Review of a minibinder against a bacterial glutamate synthase alpha subunit C-terminal domain-containing protein

Target sequence: MLTRCRIRFDGSLGYFGCGLIDGPEIHITGRVGWSACENMMSGVVVVDHNAGSLTGAAMRGGDLVVKGRVGARTGIDQKGGSIIVLGDAGSMTGFMMQRGRMVLCGDVGPGLGDSMYDGTIYVGGKVKALGIDCVPGEWTDADTEFIERKFRIYGLGSPPDLQKFVCGKKLYNYDNLEPAERKLVL

Starting binder, 64 residues: MKVTRLPDGSLRVILKADNRNPSRRAMQVVQEVEAERRAEGAKEVDAIIKYNEETGIVTIIFPP

Modelled complex:
Amino acid sequence: MLTRCRIRFDGSLGYFGCGLIDGPEIHITGRVGWSACENMMSGVVVVDHNAGSLTGAAMRGGDLVVKGRVGARTGIDQKGGSIIVLGDAGSMTGFMMQRGRMVLCGDVGPGLGDSMYDGTIYVGGKVKALGIDCVPGEWTDADTEFIERKFRIYGLGSPPDLQKFVCGKKLYNYDNLEPAERKLVL
Amino acid sequence: MKVTRLPDGSLRVILKADNRNPSRRAMQVVQEVEAERRAEGAKEVDAIIKYNEETGIVTIIFPP
Repeated sequence: MLTRCRIRFDGSLGYFGCGLIDGPEIHITGRVGWSACENMMSGVVVVDHNAGSLTGAAMRGGDLVVKGRVGARTGIDQKGGSIIVLGDAGSMTGFMMQRGRMVLCGDVGPGLGDSMYDGTIYVGGKVKALGIDCVPGEWTDADTEFIERKFRIYGLGSPPDLQKFVCGKKLYNYDNLEPAERKLVL
Repeated sequence: MKVTRLPDGSLRVILKADNRNPSRRAMQVVQEVEAERRAEGAKEVDAIIKYNEETGIVTIIFPP
């Protein structure tokens, strides 16, 4: 049986980078000022209150749960993992998302998912404006299974009704393009 | 860095936070204690971390 590491930060932090720890469960009882869990690779971080701008920036794996609101550019360059926010999210949330999932239970500012390549964003509140390449997606059983599992694991109650957003553009695999198509991509 | 074994068996570590990354030194200590306890067969390692923002002092408690 592997050793389970559990860490409680009792209070608030200005910054909290998560890139160095493999697999811990971290609970922050206060808030995080900016860049919560930047570059996180695995594990779990639960923040009981608000987090600031750039929350989950460049996250590669693991789960980040923020029970309050998050700031602008949350999930910027997300490459994997899951970001779950019970409150509102700022502008340009999901900018340049490449993979992973975001659950944003509150209202989101303008520019949602702008320039995303892949990944999935769920929104419970009002979407002020979608970003470039971010479009409504089709709901599937996998979406329901994901949402219900995460809410159960972290004790978040019943999930709200959620809208699904995905990348609306097809990513080209250059090696599979016909010659004429290669000219168009360049 | 000061390390004290408390009467209830807890380990208390007191250190000064790094100005640029306040949690870095605390997380290094947790990793070292986790590795030691894992080598001794521990199934769980818990840590409670508090910052004093005015002094930069970090207190870490590892329960027994």

The site lay near the target's N terminus. The binder's third strand paired with target R4, R6, R8 and D10 through backbone hydrogen bonds, and its E44 and D46 formed salt bridges with target R6. Its first helix covered a mostly nonpolar patch that included target C5, I7 and F9. All structures and binding changes described here were computed predictions, not measurements. Each candidate was made from, and compared with, the best design so far, called the template.

The first candidate carried R to Y at position 38 and E to L at position 44; its predicted affinity roughly matched the template's. Helix residue 38 moved from target T3 to M1 and R4, while strand residue 44 traded its salt bridge for packing against target C5 and R6. Binder E34 gained a hydrogen bond to target T3. Gains may have offset losses, and neither mutation was kept.

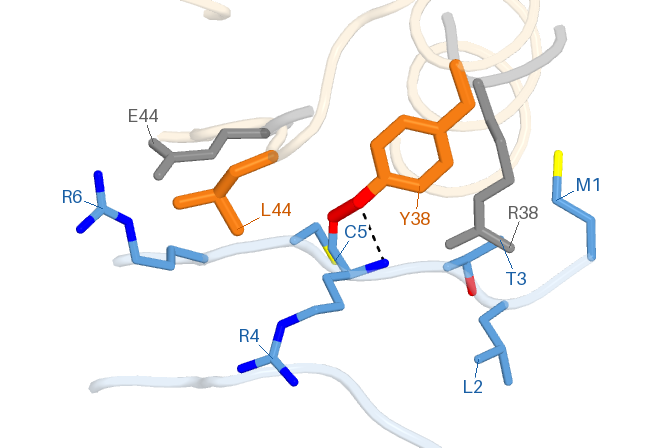
Positions 38 (R to Y) and 44 (E to L) near target M1 through R6, with old side chains gray, new ones orange and target residues blue. The close-ups each come from a single predicted structure, whose polar contacts are dashed; the discussion ignores those that don't recur across predictions.

Next came K to H at position 43 and I to W at position 48, which tended to worsen predicted binding. Loop residue 43 lost its backbone hydrogen bond to target R4. On the strand, tryptophan rested against target R8, which isoleucine had only grazed, but the extra contact was evidently not enough. The template stood.

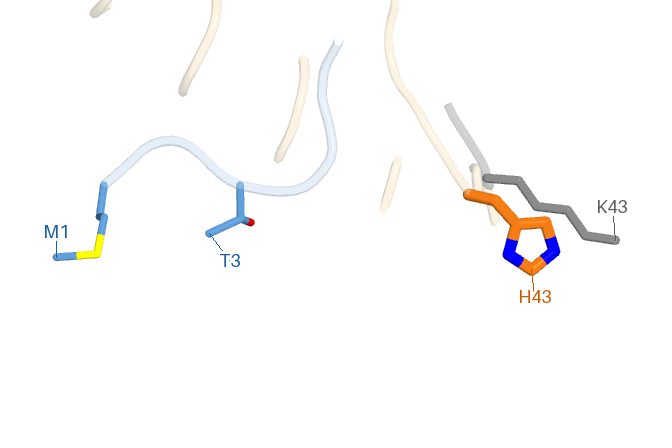
K to H at position 43, near target M1 and T3.

Introducing E to L at position 44 and V to A at position 45 greatly decreased predicted affinity. The original strand residues had supplied a salt bridge to target R6 and backbone bonds to target R4 and R6, but this candidate could not be placed reliably and was dropped. Since L44 had been tolerated earlier, suspicion fell on position 45, where alanine would favor a strand less than valine.

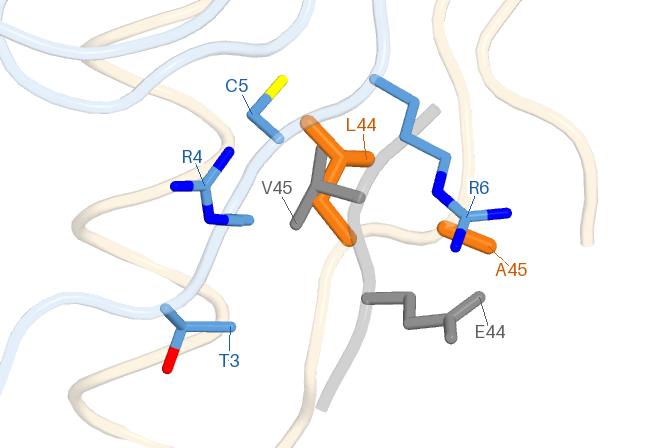
Positions 44 (E to L) and 45 (V to A), beside target T3 through R6.

Changing E to K at position 34 and I to T at position 48 made predicted binding stronger. On the helix, K34 retained the contact with target C5, added target T3 and formed a salt bridge with target D22, which glutamate would tend to repel. Strand residue 48 still only brushed target R8 and D10. The contacts pointed toward lysine, though neither mutation was tested alone. Both entered the template.

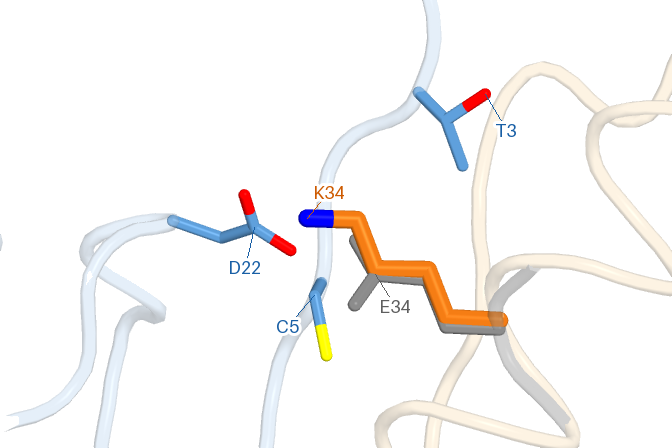
E to K at position 34, with target T3, C5 and D22.

With P to G at position 22 and A to Q at position 47, the binder was predicted to hold the target far less firmly. Helix residue P22 had touched target Y15, and strand residue A47 had made backbone bonds to target R6 and R8. No dependable complex emerged, and the pair was discarded. Glycine may have loosened the helix, or glutamine crowded the paired strands.

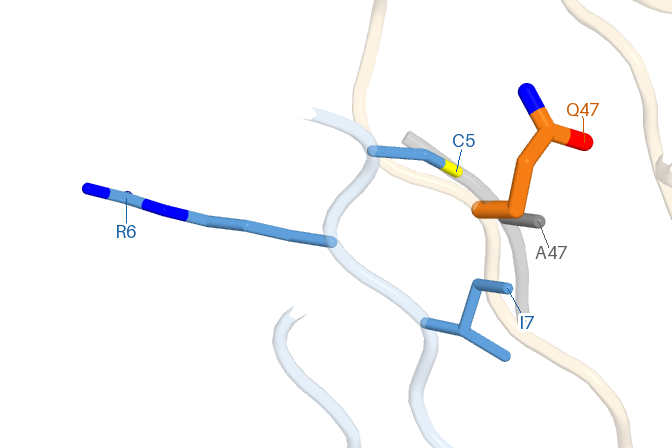
A to Q at position 47, beside target C5, R6 and I7.

Relative to the template, P to E at position 22 and E to D at position 44 made the modelled interaction weaker. Binder residue 22 shifted from target Y15 to L13, and binder N21 also left Y15, while the shorter D44 preserved the salt bridge to target R6. Placing a charge against leucine may have been unfavorable. Neither mutation was retained.

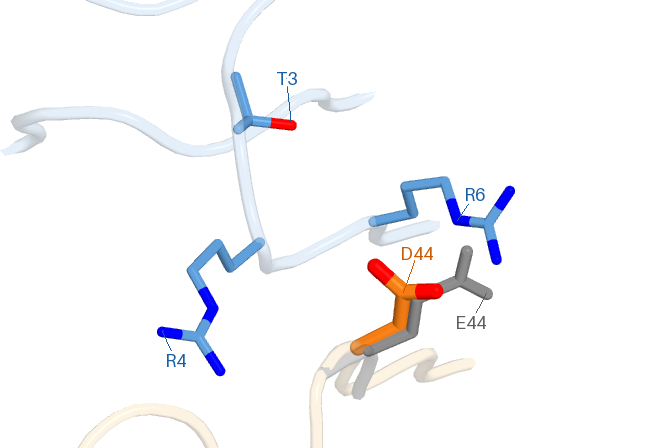
E to D at position 44, near target T3, R4 and R6.

Another candidate carried A to S at position 47 and E to T at position 53; its computed affinity fell far below the template's. It had no trustworthy placement and was set aside. Loop residue E53 had only skimmed the target around L13, so position 47, within the strand pairing, seemed the likelier cause, even though serine adds just a hydroxyl group.

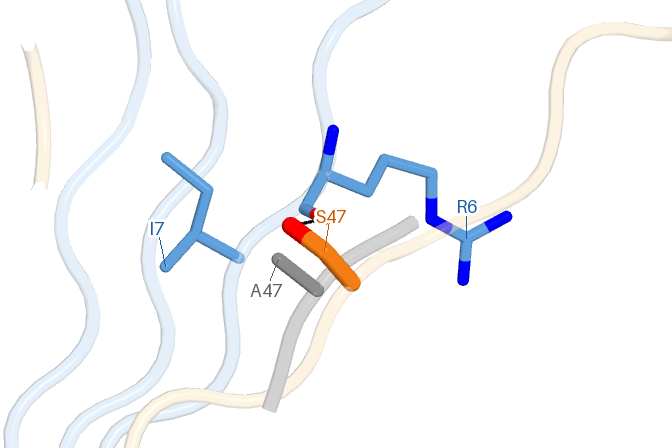
A to S at position 47, beside target R6 and I7.

Then came A to F at position 47 and T to D at position 48, which sharply worsened predicted binding. The template's backbone bonds from A47 and light contacts from T48 gave way to an uncertain arrangement. The aromatic ring may not have fitted, or aspartate may have disturbed the strand near acidic target D10. Both were rejected.

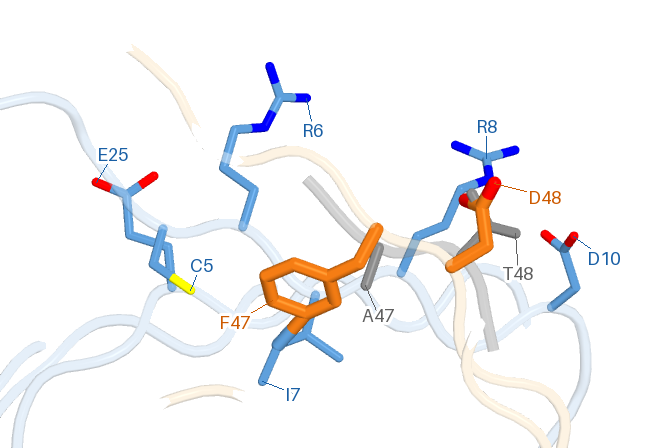
Positions 47 (A to F) and 48 (T to D), with target C5 through R8, D10 and E25.

Introducing A to V at position 42 and A to Q at position 47 reduced expected affinity severely, leaving the template in place. Loop residue A42 had hydrogen bonded through its backbone to target T3, but the new contacts could not be resolved. Every replacement of binder A47 had now fared badly, suggesting a need for a small nonpolar side chain, although a second mutation was always present.

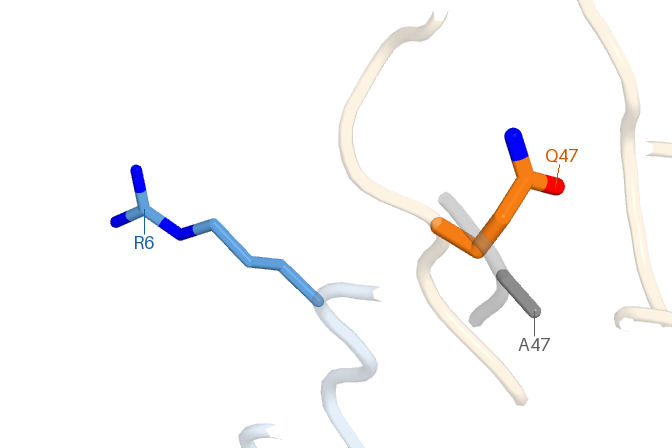
A to Q at position 47, beside target R6.

Changing P to V at position 22 and M to L at position 27 made computed binding stronger. Residue 22 left target Y15 and only grazed L13, while residue 27 moved from target I7 and F9 to I26. Binder N21 lost target Y15, and binder S23 exchanged target F9 and F16 for G17 and a hydrogen bond to the C18 backbone. The helix apparently settled into a more favorable position, and both mutations were carried forward.

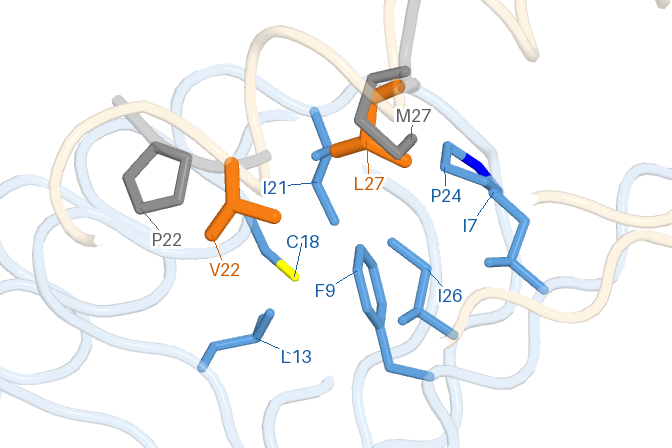
Positions 22 (P to V) and 27 (M to L), with target residues including I7, F9, L13, C18 and I26.

With R to K at position 20 and K to G at position 34, the binder was expected to hold the target about as firmly. Loop residue 20 made closer contact with target Y15, while G34 gave up target T3 and C5. Binder R38 and A42 lost target T3, and binder K43 lost its bond to target R4. New packing of binder L27 and V30 against target L2, and of V30 against target C5, may have compensated. The template was unchanged.

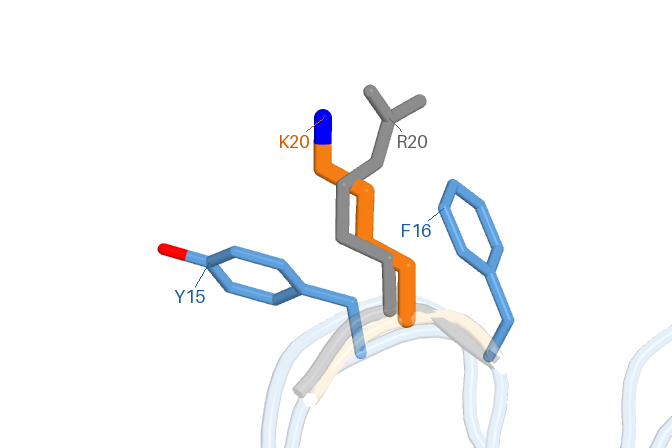
R to K at position 20, near target Y15 and F16.

Relative to the template, K to Y at both positions 43 and 50 made the predicted interaction much weaker. Y43 kept the backbone bond to target R4. On the strand, Y50 still touched target D10 but lacked lysine's salt bridge. That loss may have contributed, though the contacts did not explain so large a drop. Neither tyrosine was kept.

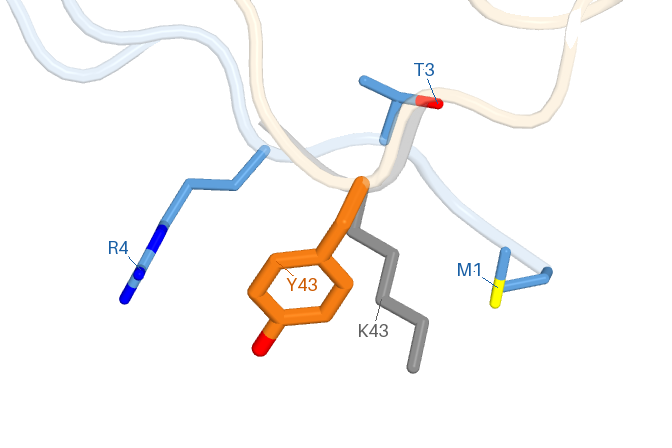
K to Y at position 43, near target M1, T3 and R4.

The next candidate carried A to M at position 26 and I to V at position 49; its predicted affinity rose above the template's. From the helix, M26 reached target I7 as well as F9, whereas strand residue V49 gave up I7 but kept F9 and its backbone bonds. Binder V22 and Y51 also gained target F9, while binder L27 left target I26. Better burial of the phenylalanine ring plausibly helped, and the pair joined the template.

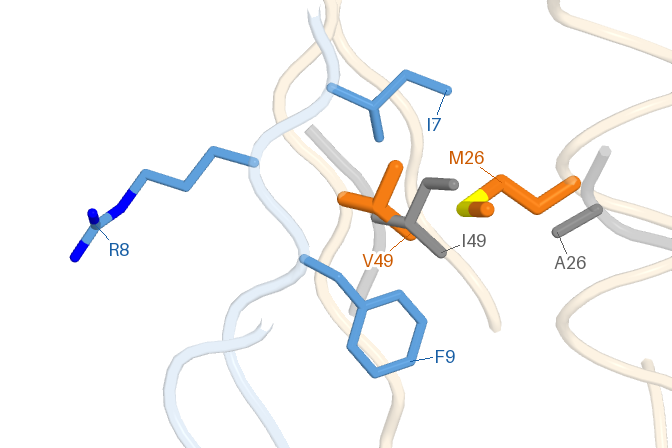
Positions 26 (A to M) and 49 (I to V), with target I7, R8 and F9.

Then came R to E at position 20 and K to R at position 50, which tended to leave modelled binding alone. Residue 20 remained at the fringe of target Y15, while R50 turned a glancing contact with target D10 into a salt bridge. Such bridges often add little when exposed to water, which may have applied here. Neither mutation was adopted.

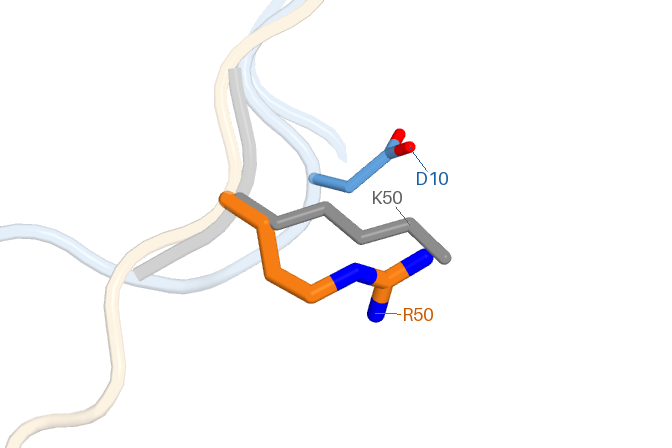
K to R at position 50, beside target D10.

Introducing L to M at position 15 and D to N at position 46 left predicted affinity essentially unchanged. Position 15, on the second strand, had no consistent target contact either way. Neutral N46 lost the salt bridge to target R6, and binder R38 lost its hydrogen bond to the target M1 backbone, so both interactions appeared dispensable. The template stood.

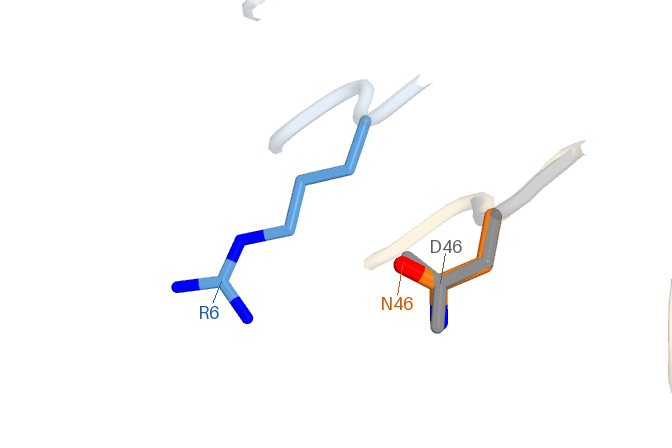
D to N at position 46, beside target R6.

The best design combined V22, M26, L27, K34, T48 and V49. It was predicted to bind far better than the starting binder, with a confidently modelled interface.

Final sequence: MKVTRLPDGSLRVILKADNRNVSRRMLQVVQEVKAERRAEGAKEVDATVKYNEETGIVTIIFPP

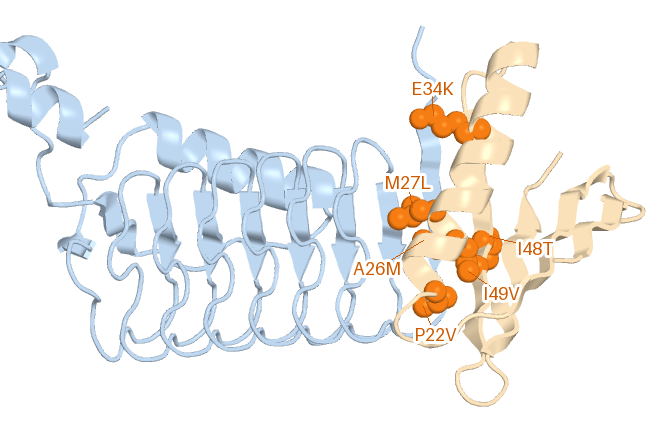
The whole final complex, with the target pale blue, the binder pale orange and side chains that differ from the start as orange spheres.

Overall, the predictions favored a binder whose backbone paired with target R4 through D10 using positions 43, 45, 47 and 49, with valine at 45 and alanine at 47. They favored nonpolar cover over target I7 and F9, supplied by binder V22, M26, V30, V49 and Y51. At the edges, binder S23 offered a small polar group to the target C18 backbone, and the long K34 lay against target T3 and C5, although its bridge to target D22 did not persist.

Individual salt bridges from binder positions 44 and 46 looked negotiable. Because mutations came in pairs, the cautions remained inferences: the predictions disfavored larger or polar residues at 47, alanine at 45, glycine or glutamate at 22, and the tested combinations of aromatic side chains at 43, 48 and 50.